# Minibinder design review: a thioredoxin fold protein

The target was a thioredoxin fold domain-containing protein from *Schlegelella aquatica*.

Target sequence: MKLRAAWPPPGREAGTTNRSRRAVWQALCGGALLGAVALARSGPAALPPARAEGAQQGRLPEPASLPALAQAAAARGEPVLLLVSLPGCPYCETARRAYLQPLAREQGAVVAEIDMDSAKALEDYGGRASTQSAVARRLRIRVAPTVLFLDPSGRELAPRLEGLVVPDFYGAYLEERWRQARGSLRAAKR

Starting binder sequence: SKRELRKELRRKKKLLRKLQKLFKKYEKNNGKDKEQFKKAKAEHDSFVKDLKKQIKKLEKELKQ

The predicted pose of the binder on its target:
């Protein structure tokens, strides 16, 4: 029997880098905006100001608590697929819309999303009150998008997917890792 | 249930063959960009290694 200490203490001494992470993220998610619109046709029926609602229609649910979400998912025999994203990141949008949403809708995967730069509150494992960005740092997220496959104790049930290198293969990678994580979770429950 | 394990094994073997075929096609069409190809190959090789490991695990389980 060999011990798989998958966590040698990481020589993660210091290092670094608060700002370099931000630079890397921005390089992956560059975006340009424009636009100021002048106009005003404001009828009372003019509904949505724009786009805010449409953009949010594509988001995955943001959790208030990772352990509570993972416990609820595990009661259904499902791991949590956690997308760690950044605003304005085109590859994150691709992972969300083309792969994670269909997997949830069509096959019942439990998906959720946090923003690796956000100060929004998020309860971490162990009951620790935290933020989305602090949790992303604890998880050592280095690139967006990243997808993790989590159980109620915070263990990763399959290797995470870091980035989106070849879109044509990403769906197969995601589905296989999701199935691996489900199998591990359901086997442990027996 | 052995029936479910055999079904999962067949699915993984079919996926392995599909990924290997797709990667050969990818290599022919995209081998010019050495940096992108290096990343894609590293990702593919890592995934295939894990998938083969899962296949072996299922095969052992089916033998008892």

All structures and binding outcomes described here came from computational prediction, and none was measured.

## 1. K39T

The way I see it, K39T was a predicted loss for binding relative to the parent, meaning the best design so far, here the starting one. K39, on the binder's second helix, only grazed V165 in a target loop. Threonine settled more closely against that valine, so the contacts did not explain the loss. Its β-branched side chain suits a helix less well than lysine does, which may have contributed. The parent was kept.

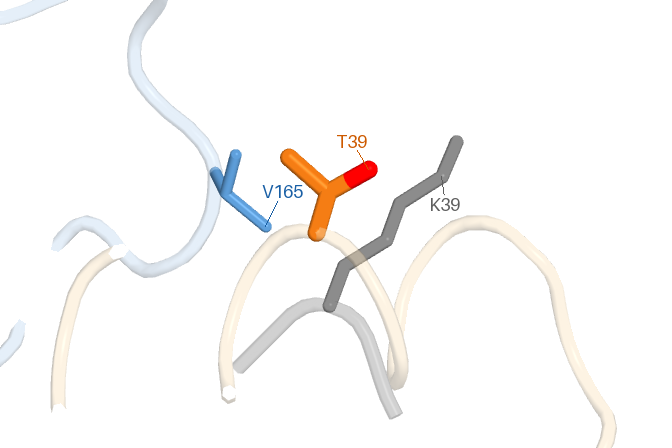
K39T beside target V165, with the old side chain in gray, the new one in orange and target residues in blue. Only one of the repeated predictions is pictured each time, with dashes for its possible hydrogen bonds; some don't hold up in repeat predictions, and the text doesn't count them.

## 2. E43P/Q54I

Seemingly, the E43P/Q54I variant's predicted affinity was far lower than the parent's. Both substitutions lay on the second helix. E43 had rested against target V165 and Y173, whereas proline held no stable contact, and binder Q36 lost its hydrogen bond to the V165 backbone. I54 still lay against target Q180, as the glutamine had. Proline disrupts helical hydrogen bonding and was the likelier cause, although the pair did not isolate it. Neither substitution was kept.

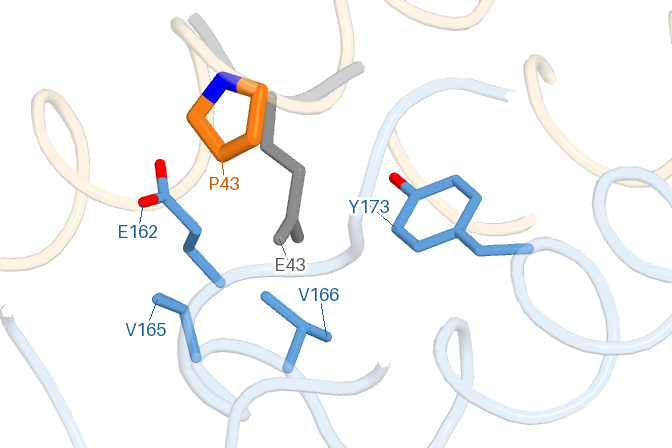
E43P with target E162, V165, V166 and Y173.

## 3. L22K

L22K, compared with the parent, was predicted to enhance affinity for the target. On the first helix, L22 had leaned against target F169. Lysine retained that contact, reached target D168 as well, and formed a hydrogen bond to its backbone. Binder L19 also came to rest against F169. Lysine probably suited this spot because its hydrocarbon stem could cover the aromatic ring while its amino group found a polar partner. This variant became the parent.

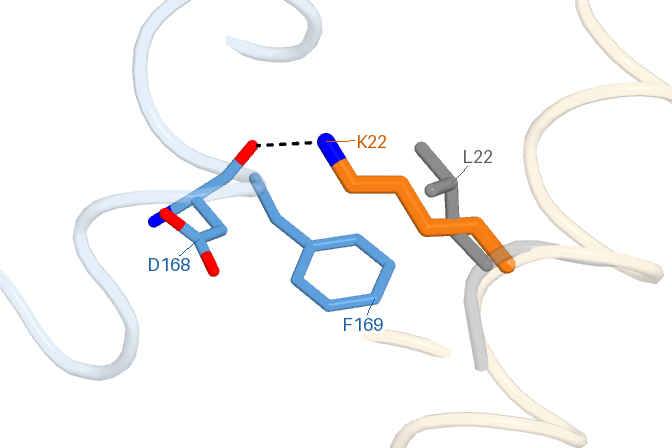
L22K with target D168 and F169.

## 4. R11Q

As I read it, R11Q was a loss for modelled binding. R11, on the first helix, had formed a salt bridge with target E176 and lain against target R179 despite their shared positive charge. The shorter, neutral glutamine made no lasting contact with the target. An unfavorable approach between binder E8 and target E176 also disappeared, but that relief apparently did not make up for the arginine's lost contacts. R11 stayed.

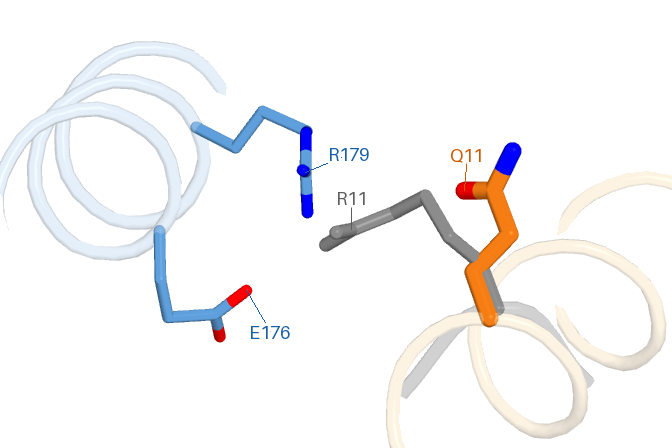
R11Q with target E176 and R179.

## 5. H44Y

The H44Y variant's computed affinity appeared about the same as the parent's. H44, on the second helix, only brushed target Y173. Tyrosine extended toward target F169 too, but touched both rings only lightly. A larger aromatic side chain was thus tolerated, and probably gained nothing because it never fitted closely against either ring. The substitution was not carried forward.

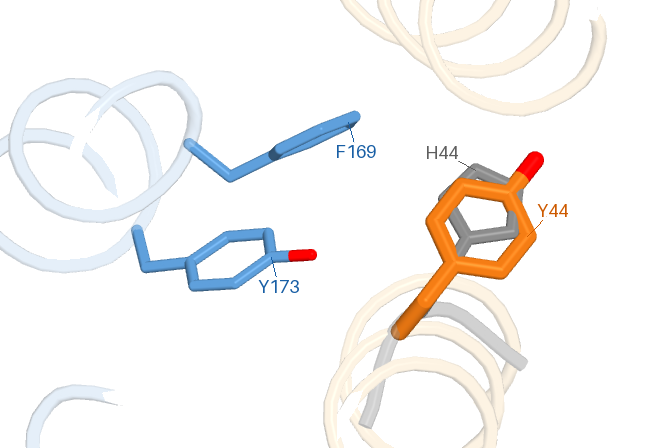
H44Y with target F169 and Y173.

## 6. R11E/K12N

R11E/K12N was predicted to roughly preserve the parent's affinity. Both first-helix residues gave up their salt bridges to target E176. E11 instead paired with target R179, though it sat near the like-charged target E175, and N12 only skimmed R179.

The binder shifted its pose. Its E8 moved away from target E176 and formed a salt bridge with target R182, while its L15 gained contact with target A172 and E175. In exchange, binder L19 left target F169, and K22 lost its hydrogen bond to the target's D168 backbone. The new interactions seem to have balanced the lost ones, and the parent was retained.

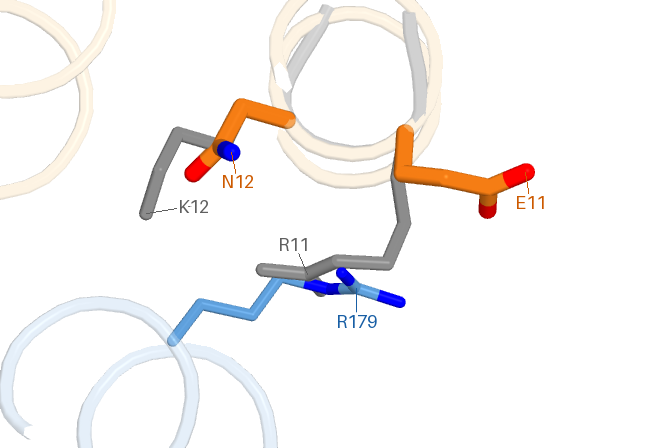
R11E/K12N with target R179, the old binder laid onto the new pose.

## 7. L15Q/A40R

To my eye, L15Q/A40R was a large predicted loss for binding. L15, on the first helix, had lain against target E176, and A40, on the second, had lightly touched target V165 and V166. The variant could not be placed reliably on the target, so its contacts could not be read. Glutamine may have removed useful nonpolar packing, or arginine may have crowded the loop, and the two effects could not be separated. Both substitutions were dropped.

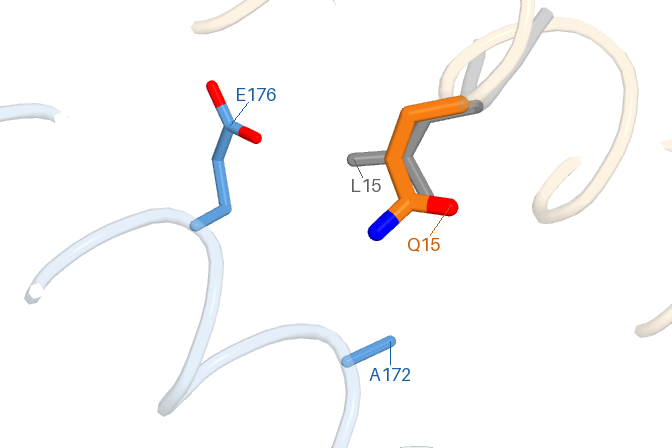
L15Q with target A172 and E176.

## 8. L19S

Apparently, the L19S variant's modelled affinity was far lower than the parent's. L19, on the first helix, had sat against target F169, and with serine in its place no dependable bound arrangement emerged. Serine is small and polar, so it probably left an aromatic patch of the target uncovered. Because this was a single substitution, it pointed to L19 as a central hydrophobic contact. The leucine stayed.

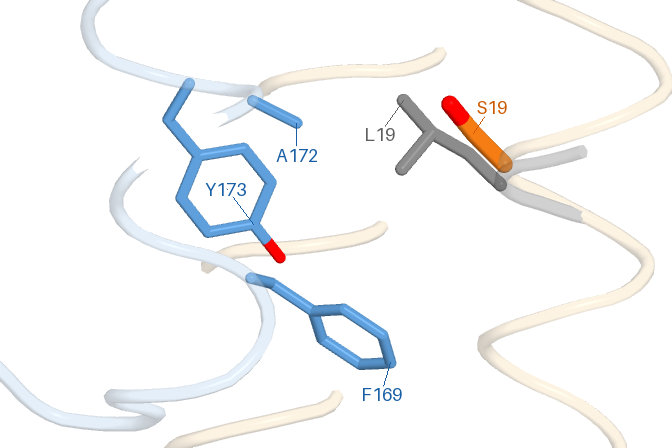
L19S with target F169, A172 and Y173.

## 9. K12T

K12T, set against the parent, was predicted to reduce affinity sharply. Threonine could not replace the salt bridge from K12 to target E176 and had no consistent target contact. Farther away, binder K22 lost its packing against target D168, and binder Q54 lost its contact with target Q180. K12 had been replaced without penalty in R11E/K12N, but that variant had gained other charge pairs. The bridge therefore seemed important when nothing compensated for it, and K12 was kept.

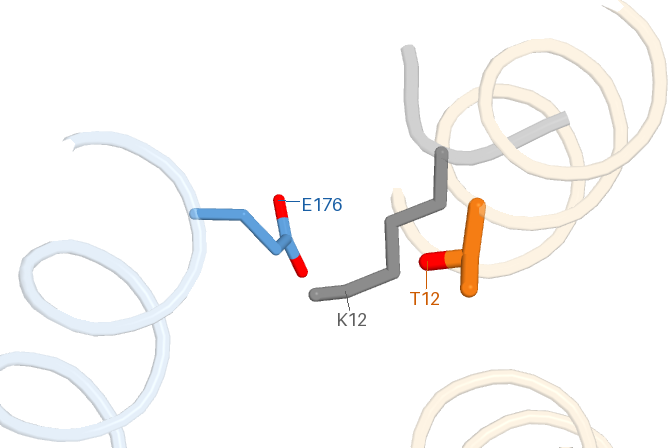
K12T with target E176.

## 10. E43L

In my view, E43L was a heavy loss for predicted binding. The glutamate had spanned target V165 and Y173, while leucine touched only Y173. Binder E8 moved away from the like-charged target E176, with no evident benefit. Position 43 faced a target loop with accessible backbone groups, which probably suited a slender, polar-tipped side chain better than a branched, nonpolar one. The parent was unchanged.

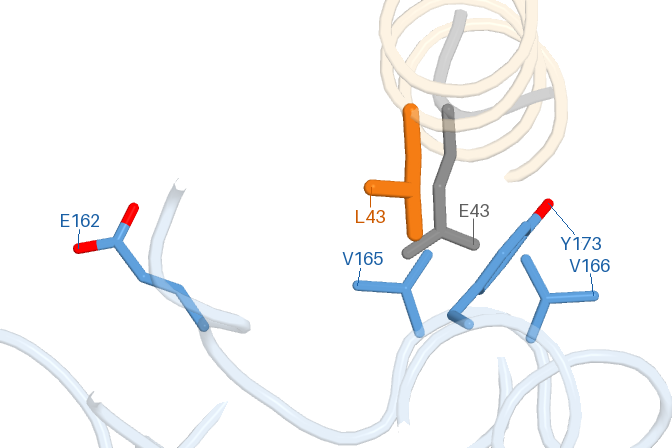
E43L with target E162, V165, V166 and Y173.

## 11. E43Q/H44F

The E43Q/H44F variant's computed affinity seemed higher than the parent's. Q43 kept the glutamate's contacts with target V165 and Y173 and added hydrogen bonding to the backbone of target E162 and G163. Unlike a carboxylate, an amide can donate hydrogen bonds to backbone carbonyls. Next to it, F44 fitted against target F169, where histidine had only brushed Y173. Either change could have helped, and this variant did not distinguish them. Both were carried forward in the new parent.

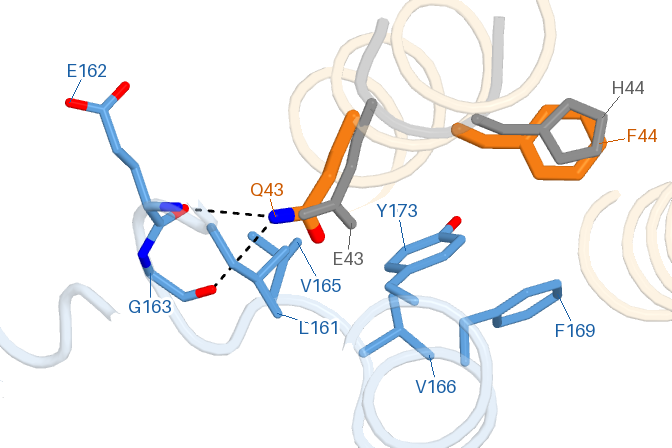
E43Q/H44F with target residues including E162, G163, V165, F169 and Y173.

## 12. L19F/F47W

L19F/F47W was predicted to reduce affinity relative to the parent. F19 kept the contact with target F169 and added target A172. On the second helix, F47 had lain against target Y173, E176 and R177. Tryptophan kept Y173 and E176, lost R177, and both touched A172 and hydrogen-bonded to its backbone.

Elsewhere, binder F44 gained contact with target Y173, but binder K22 lost its packing with target D168 and binder L51 lost target E176. The added central bulk may have displaced these flanking residues, though neither substitution could be singled out. Both were discarded.

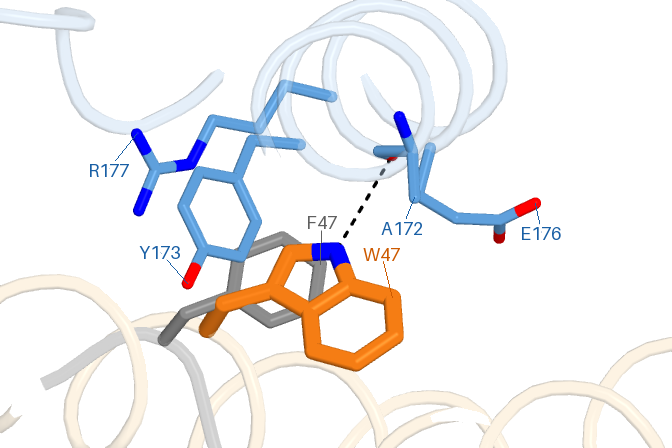
F47W with target A172, Y173, E176 and R177.

## 13. Q54L

The way I see it, Q54L was a non-event for predicted binding. Q54, toward the end of the second helix, had both touched and hydrogen-bonded to target Q180. Leucine kept the packing but could not form the bond, while binder D50 gained a salt bridge with target R177. Either the hydrogen bond was worth little or the bridge offset its loss. Q54 remained in the parent.

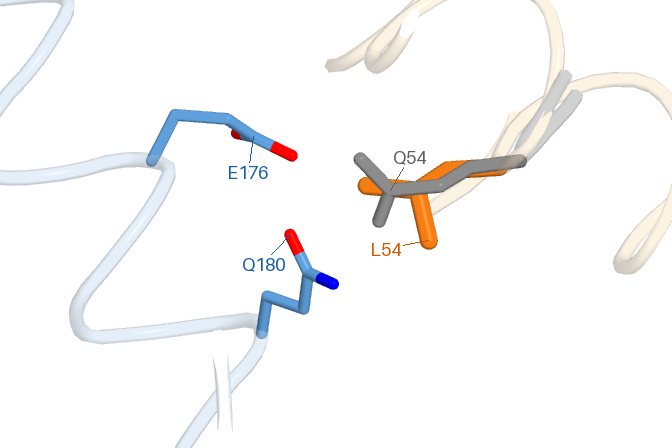
Q54L with target E176 and Q180.

## 14. D50W

Seemingly, the D50W variant's modelled affinity was higher than the parent's. D50, on the second helix, had made only glancing contact with target P159, R177 and Q180. Tryptophan lay closely against all of them and against target E176, spanning a loop and a helix of the target. Its broad ring probably suited the proline and the hydrocarbon portions of those long polar side chains, filling space that aspartate had left open. This variant became the parent.

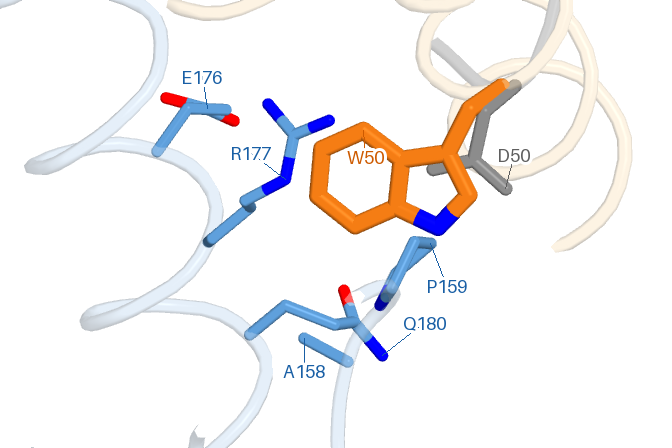
D50W with target A158, P159, E176, R177 and Q180.

## 15. Q43E

Q43E, compared with the parent, was predicted to leave affinity about the same. Restoring glutamate removed the hydrogen bonding to the backbone of target E162 and G163 but preserved the packing with target V165 and Y173. That bonding therefore seemed dispensable, at least with W50 present, which suggested that H44F had supplied much of the gain in E43Q/H44F. The parent kept Q43.

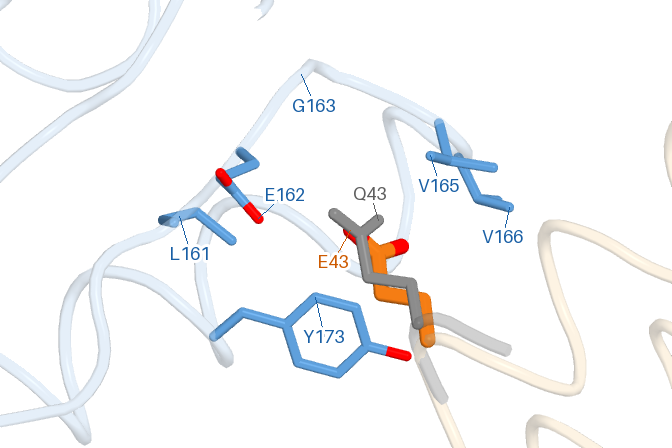
Q43E with target residues including E162, G163, V165 and Y173.

## 16. Q54W

As I read it, Q54W made little difference to computed binding. Tryptophan stayed against target Q180 without the glutamine's hydrogen bond, and binder K12 formed one to Q180 instead. Unlike at position 50, the large ring gained no new partners. Together with Q54L, this suggested a permissive position at the edge of the interface. The substitution was not adopted.

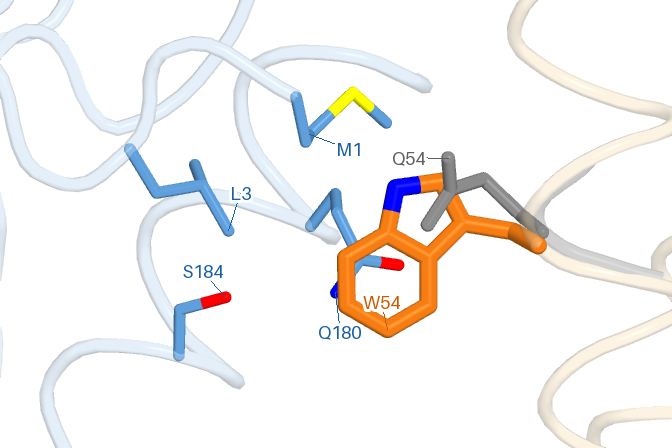
Q54W with target M1, L3, Q180 and S184.

## 17. F47L

The F47L variant's predicted affinity appeared far lower than the parent's. F47 had rested against target Y173 and E176, and the leucine variant yielded no trustworthy placement on the target. Leucine is also hydrophobic, so hydrophobicity alone did not seem sufficient. The size and flat face of the phenyl ring were probably needed to fit against this part of the target's helix. F47 was retained.

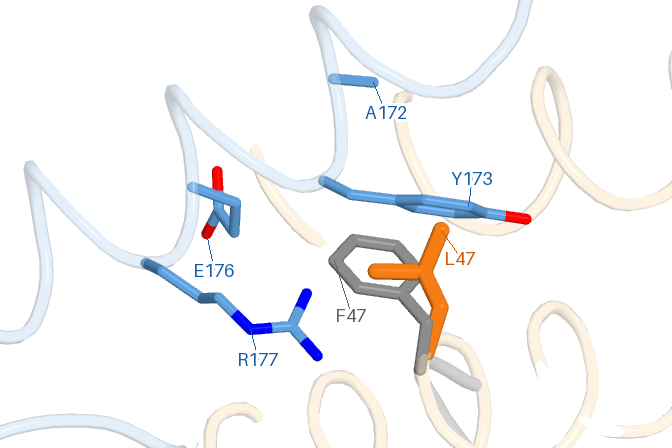
F47L with target A172, Y173, E176 and R177, the variant laid onto the earlier design's pose.

## 18. Q36V

Q36V was predicted to roughly preserve the parent's affinity. Q36, early in the second helix, had hydrogen-bonded to the backbone of target V165. Valine lost that bond and only grazed V165, while binder K39 moved into contact with it. The bond appeared either minor or replaceable by neighboring packing. The parent was kept.

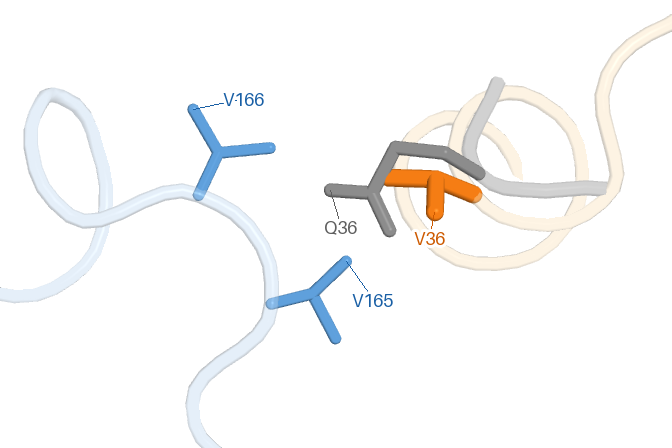
Q36V with target V165 and V166.

## The final design

The best design was the one from variant 14, carrying L22K/E43Q/H44F/D50W. It was predicted to bind far better than the starting design, and its interface was modelled with confidence.

Final binder sequence: SKRELRKELRRKKKLLRKLQKKFKKYEKNNGKDKEQFKKAKAQFDSFVKWLKKQIKKLEKELKQ

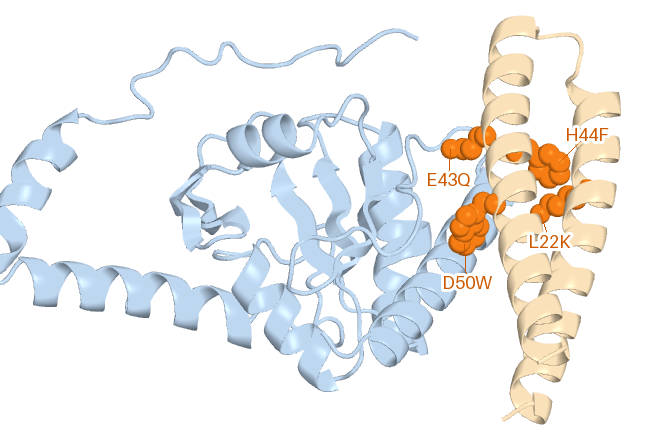
The final complex, with the target in pale blue, the binder in pale orange and the side chains that differ from the start as orange spheres.

## What this target wanted from a binder

The predictions favored a hydrophobic core over target F169 and Y173, with leucine at binder position 19 and phenylalanine at 47 and probably at 44. Shrinking L19 or F47 was very costly, and enlarging both together was also unfavorable. Binder F23 and Y26 also covered F169, and L15 and L51 lay against target E176, but none was varied alone.

Around that core, the predictions favored lysine at 22, reaching target D168 and F169, and tryptophan at 50, spanning target P159, E176, R177 and Q180. Position 43 did best with glutamine or glutamate lying across target V165 and Y173. Positive residues at 11 and 12 complemented target E176, although an alternative arrangement pairing binder glutamates with target R179 and R182 fared about as well.

The predictions argued against removing either salt bridge to target E176 without compensation, and against leucine at 43 or threonine at 39. Proline at 43 and the L15Q/A40R pair were also best avoided, though their individual effects were unresolved. Positions 36 and 54 accepted the single substitutions tried without predicted gain or loss, and their side-chain hydrogen bonds appeared optional.